# Changing a nanobody against a Microcella TraR/DksA family regulator

The target is a TraR/DksA family transcriptional regulator from Microcella. The site lies on two helical stretches, from R18 to Q36 and from W59 to D77. The first is rich in arginine, the second carries several aspartates, and both have nonpolar side chains among the charges.

Target sequence: MSNERDEHGAADALARRRAEAAARVEQMRHELRAVQSARSTNSDDDEHDPEGATMSQAWSQVSGVLDSAVRELDELDTALERVATGDYGICRRCGRAIDPARLDARPGAALCIDCARLAG

Starting nanobody, 121 residues: EVQLVESGGGTVQPGGSLRLSCEVSGTILRIFIMGWDRQAPGKQRELVATIYSSGSLNYADSVKGRFAISRDKDKNTVYLEMNNLKPEDTAVYYCDVVTILRGSPTIIESWGQGTQVTVSS

Here is the predicted structure of the unmutated complex.
Amino acid sequence: MSNERDEHGAADALARRRAEAAARVEQMRHELRAVQSARSTNSDDDEHDPEGATMSQAWSQVSGVLDSAVRELDELDTALERVATGDYGICRRCGRAIDPARLDARPGAALCIDCARLAG
Amino acid sequence: EVQLVESGGGTVQPGGSLRLSCEVSGTILRIFIMGWDRQAPGKQRELVATIYSSGSLNYADSVKGRFAISRDKDKNTVYLEMNNLKPEDTAVYYCDVVTILRGSPTIIESWGQGTQVTVSS
């Protein structure tokens, strides 16, 4: 017999993670804006300037962290949608359960490890 | 290299409605985030509504239930439907987008020039 409490518990945990990830995305957007603003006040040829090279490194680092944060948010949004439709933790290809450890690392995982291996 | 063109602003009476739109163009490889910010005179810019690439939405508490963000899946166009407008909603509304451009390893956030929304009795 299905248990509504188990479904609500997973949805609640994912929602909490989603709120934290959304806050991280907004924090990194603030950092991105600061780096963009600092670069726009420099000359166009700053890539040969030591200060310009430092700005490029900072921009690349912020961009990478922001990309990661957005992907995490997208993963959690996908997972919450799958909880709502009853598909959370079910391999889209074979229909078997996805390993819990895999879901902890990749909440939005659509394939079990075996099917992911076959896809490439 | 990203252009954002906002439209749909104007003056309305309290309780009125407006629909903002923003067309995004440029050498875009991927869009991660689209949204709307606003800035009232003498105030800090504040987030109004966001739509993520997954289709998930986020709203400021002050506009929940009154505003609706949406996007055209076939275009790079985002909309903000604003209903039951209040004088507190008076601000310049900016479309914003977070993208990665073709030929660039970095993510950039871009804003439009803004469109004025005025709610006055």

Every structure and effect here comes from comparing computed models, and none is measured. Numbering runs sequentially along each chain and follows no antibody scheme. Changed residues are always the binder's, and the residues they touch are the target's.

## I107N

I107 in CDR3 rests against target S63. The I107N mutant has a predicted affinity similar to that of the starting design, which is kept. The asparagine hydrogen-bonds to target W59, S63 and D67, partly through backbone atoms, and binder T106 gains contact with target S60. The new bonds may only repay the cost of taking polar groups out of water.

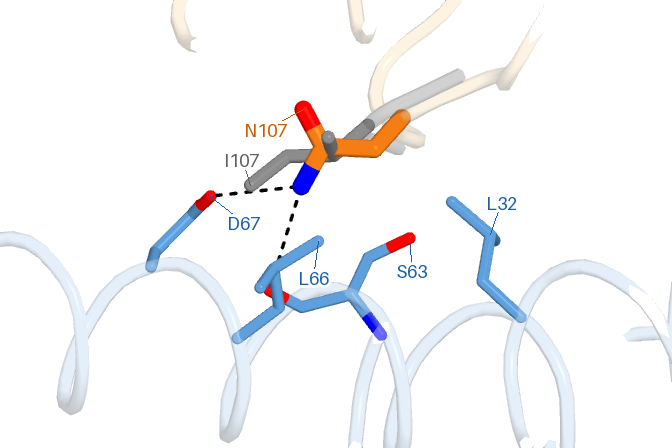
I107N near target L32, S63, L66 and D67, with the old side chain gray, the new one orange and target residues blue. Each close-up shows one of several predicted models, with close polar atoms joined by dashes; the description keeps to bonds found in a majority of the models.

## F32Y, Y52N, I107V and I108V

F32 in CDR1 grazes target D67, and Y52 in CDR2 lies against L73. In CDR3, I107 meets S63 and I108 brushes L32, Q36 and W59. With all four changes, the binder is predicted to hold the target more loosely, so they are dropped. No reliable pose emerges. Three side chains shrink, which may cost packing, but no single change can be blamed.

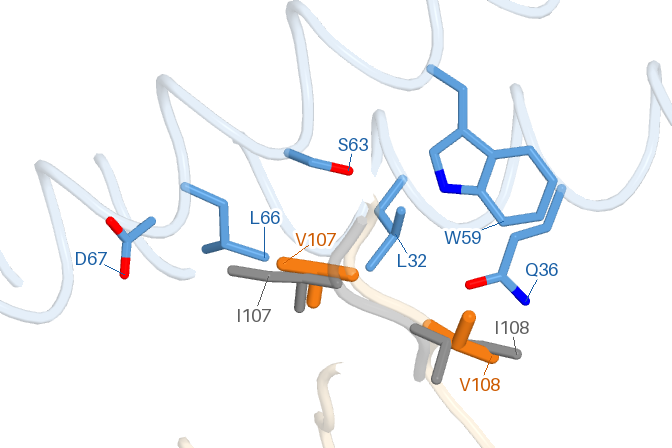
I107V and I108V with target L32, Q36, W59, S63, L66 and D67.

## I108L

I108 only skims target L32, Q36 and W59. In the I108L mutant, predicted recognition is intact but no better, and isoleucine stays. Leucine settles more fully against Q36 and W59, which suggests that extra packing at this edge counts for little.

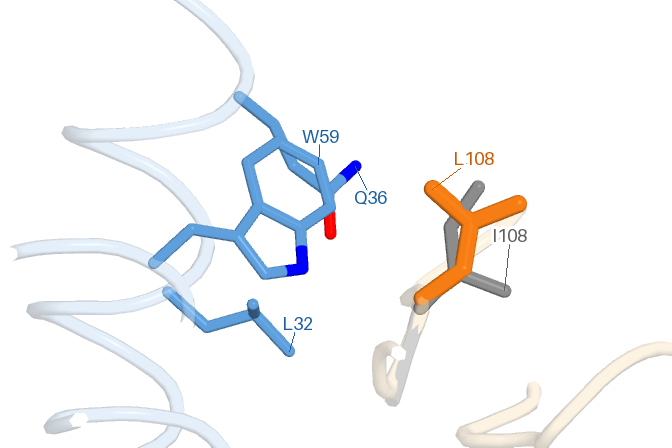
I108L beside target L32, Q36 and W59.

## Y52E

The ring of Y52 lies on target L73. For predicted binding, Y52E is a large step backward and is discarded. The binder cannot be placed with confidence. Glutamate probably fails to cover the leucine, while bringing negative charge toward target D74 and D77.

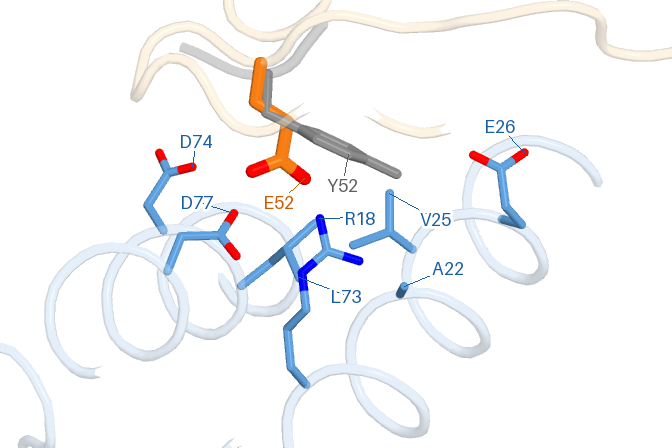
Y52E laid onto the earlier pose, with target R18, A22, V25, E26, L73, D74 and D77.

## I33R

I33 in CDR1 leans on target R29. The binder with I33R should bind less avidly than the starting design, so isoleucine remains. Its position on the target is uncertain, but a long, positive side chain plausibly crowds and repels R29.

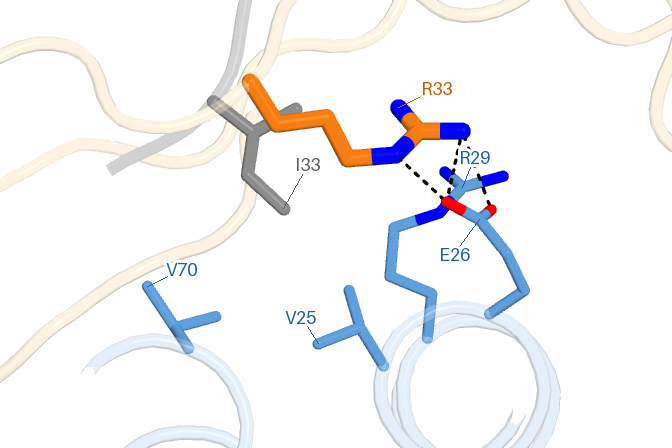
I33R with target V25, E26, R29 and V70.

## S54M

S54 in CDR2 touches target D74. The S54M mutant has higher predicted affinity and becomes the best design so far. Methionine keeps that contact and also reaches R71. Charged side chains have nonpolar stems, and the longer residue likely gains by lying along them.

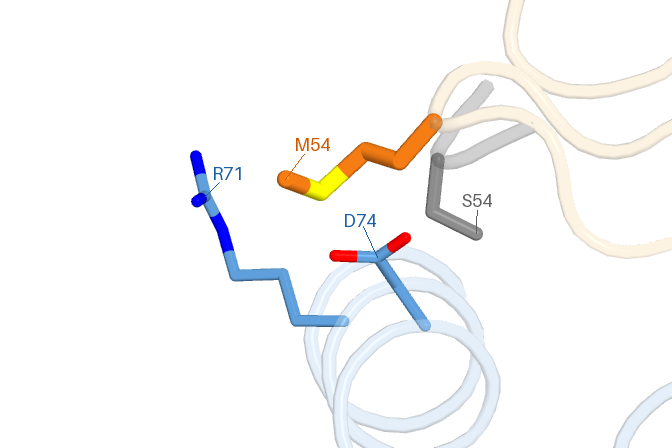
S54M with target R71 and D74, the old binder laid onto the new pose.

## I33V

I33 still sits against target R29. Once it becomes valine, the binder is predicted to bind more tightly, and I33V is carried forward with S54M. Valine itself only brushes V25 and R29, but binder F32 now meets target S63, binder M54 meets V70, and binder V98 meets R29. A smaller side chain may let the surrounding loops seat closer, which also fits the result with bulky arginine.

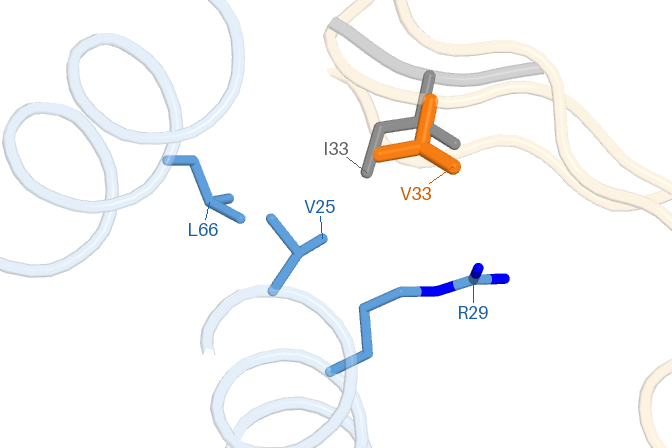
I33V near target V25, R29 and L66.

## P105S, I107D, I108E and E109R

All four positions are in CDR3. P105 grazes target S56 and W59, I107 now nestles among L32, W59, V62 and S63, and I108 skims L32 and Q36. E109 forms salt bridges with R29 and R33 and a backbone hydrogen bond with Q36.

In this mutant, predicted recognition is far poorer, and the changes are dropped. The model finds no dependable arrangement. Aspartate in a largely nonpolar patch and arginine facing two arginines are both plausible causes, though their effects cannot be separated.

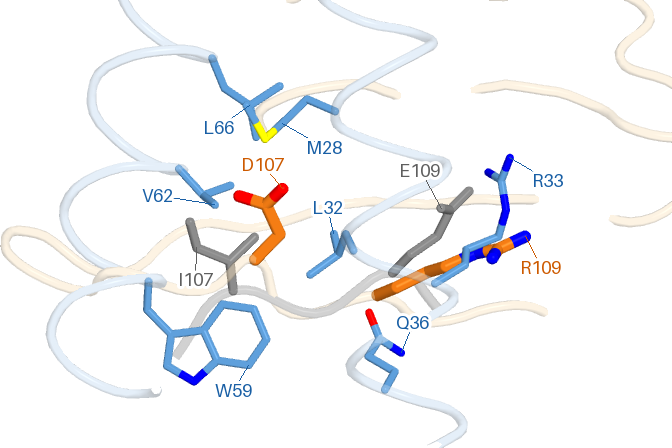
I107D and E109R laid onto the earlier pose, with target M28, L32, R33, Q36, W59, V62 and L66.

## F32E, S53R, M54L and V98I

F32 lies against target S63, L66 and D67. In CDR2, S53 just reaches V70, while M54 covers V70, R71 and D74. V98 in CDR3 touches R29. In terms of predicted binding, the set improves on the best design so far, and all four changes are kept.

Binder R53 forms a salt bridge with target D67, L54 retains the methionine's contacts, and I98 spans R29 and L66. Binder D96 adds a salt bridge to target R33, and binder E109 gains packing on R29 and L32. These gains apparently outweigh two pairings of like charge, binder E32 near target D67 and binder R53 near target R71. The credit belongs to the group.

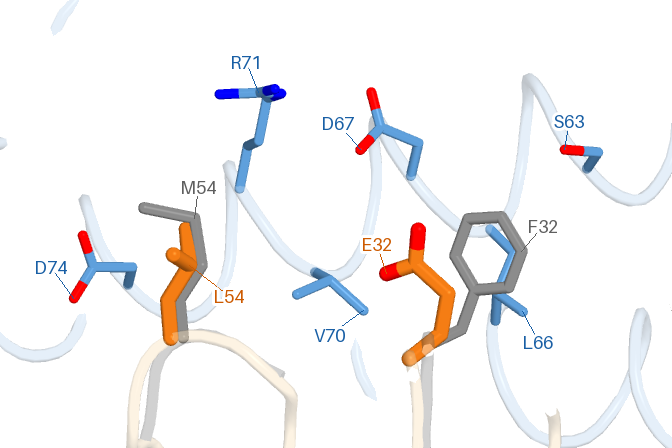
M54L and F32E with target S63, L66, D67, V70, R71 and D74.

## Y52K

Y52 now covers target V25, V70 and L73. The binder with Y52K should bind far less avidly, and tyrosine stays. No trustworthy pose is found. Since both charges fare badly here, losing the ring from a nonpolar patch is a likelier explanation than the sign of the charge.

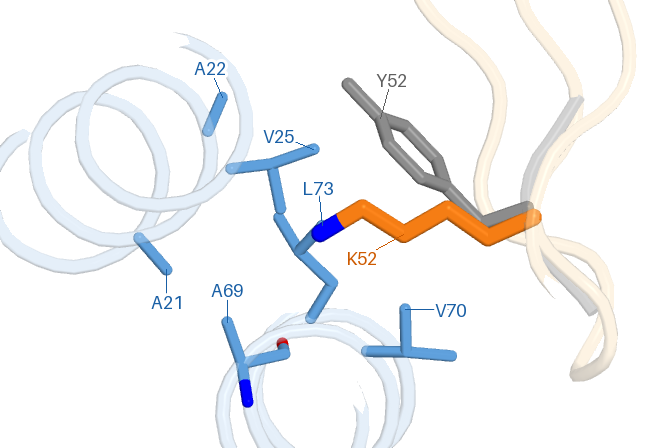
Y52K laid onto the earlier pose, with target A21, A22, V25, A69, V70 and L73.

## I108E

I108 makes glancing contact with target L32 and Q36. The I108E mutant has about the same predicted affinity as the best design so far and is not taken up. Glutamate touches the same residues just as lightly. As leucine is also neutral, this position probably sits at the rim of the interface.

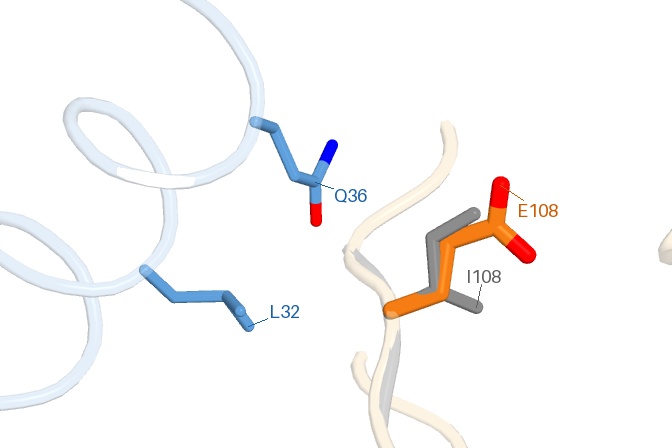
I108E beside target L32 and Q36.

## I107R

I107 fits among target L32, W59, V62 and S63. With arginine there, the binder is predicted to bind more loosely, so isoleucine is retained. Arginine makes a salt bridge with D67 and touches S63 and L66, but gives up L32, W59 and V62. Binder L47, I98 and T106 pick up contacts, while binder E109 loses its packing on target R29.

The salt bridge seems not to repay the lost nonpolar contact. Asparagine may have been tolerated because, in the starting design, I107 had less packing to lose.

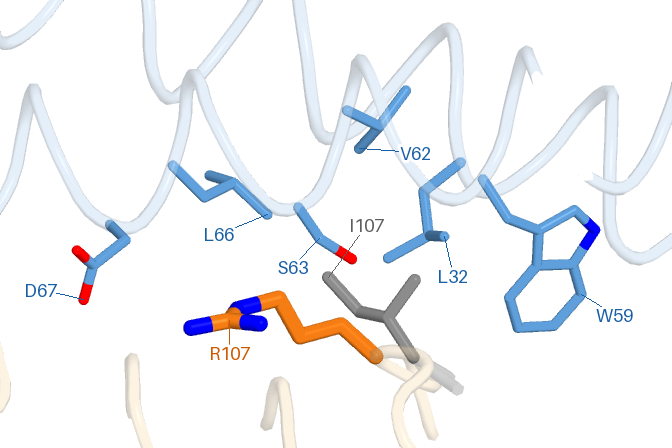
I107R with target L32, W59, V62, S63, L66 and D67.

## Y52M, S56N, I100P and I107V

Y52 covers target V25, V70 and L73, and binder S56 in CDR2 hydrogen-bonds to D77 and the backbone of L73. In CDR3, I100 grazes S63 and I107 fills the patch around W59. In this mutant, predicted recognition is much poorer, and nothing is kept. The binding mode is unresolved. Losing the ring, disturbing the hydrogen bonds, constraining the loop with proline or trimming I107 could each contribute.

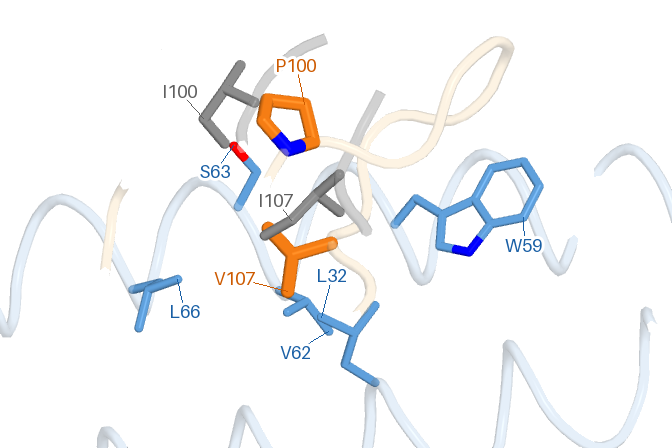
I107V and I100P laid onto the earlier pose, with target L32, W59, V62, S63 and L66.

## R53K

R53 pairs with target D67 and lies near R71. For predicted binding, R53K is a step backward, and arginine stays. The pose shifts, leaving lysine in faint contact with D74, D77 and E81. Binder R30 gains a salt bridge with target D74, but binder E32 also moves near that aspartate, and binder Y52 and L54 both leave target V70. Positive charge alone seems insufficient, perhaps because pairing with D67 needs arginine's reach and broad tip.

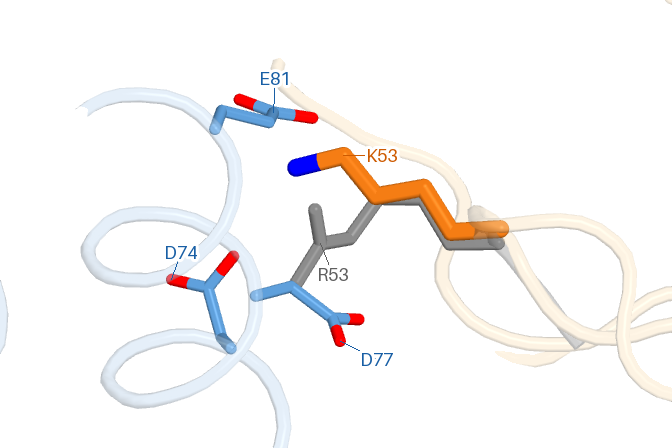
R53K with target D74, D77 and E81, the old binder laid onto the new pose.

## R53G

The same R53, bridged to target D67, now becomes glycine. This binder should bind far less avidly, and the change is rejected. Glycine just reaches V70 and the salt bridge is gone. Binder S56 loses its hydrogen bond to the backbone of target L73, although binder I98 gains contact with L32. Glycine may also loosen CDR2 and leave the repulsion between binder E32 and target D67 unbalanced.

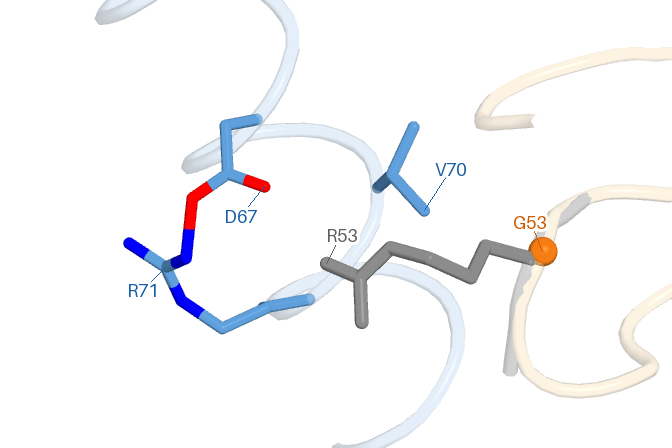
R53G with target D67, V70 and R71.

## The final design

The best design overall carries F32E, I33V, S53R, M54L and V98I. It is predicted to bind far better than the starting design, with a confidently modelled interface.

Final sequence: EVQLVESGGGTVQPGGSLRLSCEVSGTILRIEVMGWDRQAPGKQRELVATIYRLGSLNYADSVKGRFAISRDKDKNTVYLEMNNLKPEDTAVYYCDVITILRGSPTIIESWGQGTQVTVSS

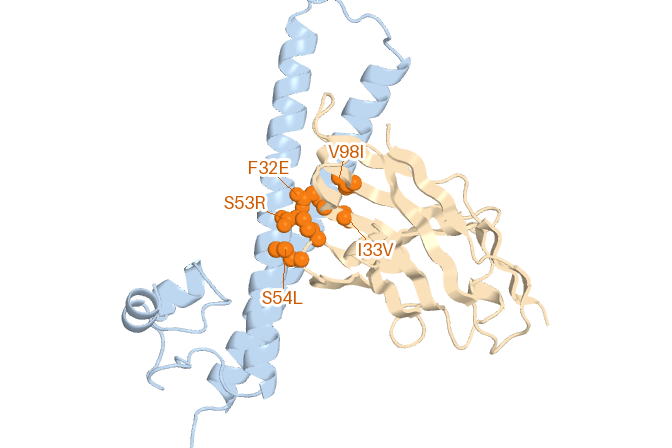
The final complex, with the target pale blue, the binder pale orange and side chains that differ from the start as orange spheres.

## What this target wants from a binder

The predictions favor nonpolar cover on two patches, with binder Y52 over target V25, V70 and L73, and binder I107 among target L32, W59, V62 and S63. They also favor a small side chain such as valine at binder position 33, and a larger nonpolar one at 54 along target V70, R71 and D74. Binder I98 adds contact with target R29 and L66, though it is never tested alone.

Around this packing, the models favor arginine at binder position 53 to pair with target D67. The final model also has binder D96 and E109 facing target R29 and R33, and binder S56 bonded to target L73 and D77, none of them changed in isolation. Binder position 108 tolerates both leucine and glutamate. The predictions argue against either charge at binder position 52, arginine at 33 or 107, and lysine or glycine in place of R53.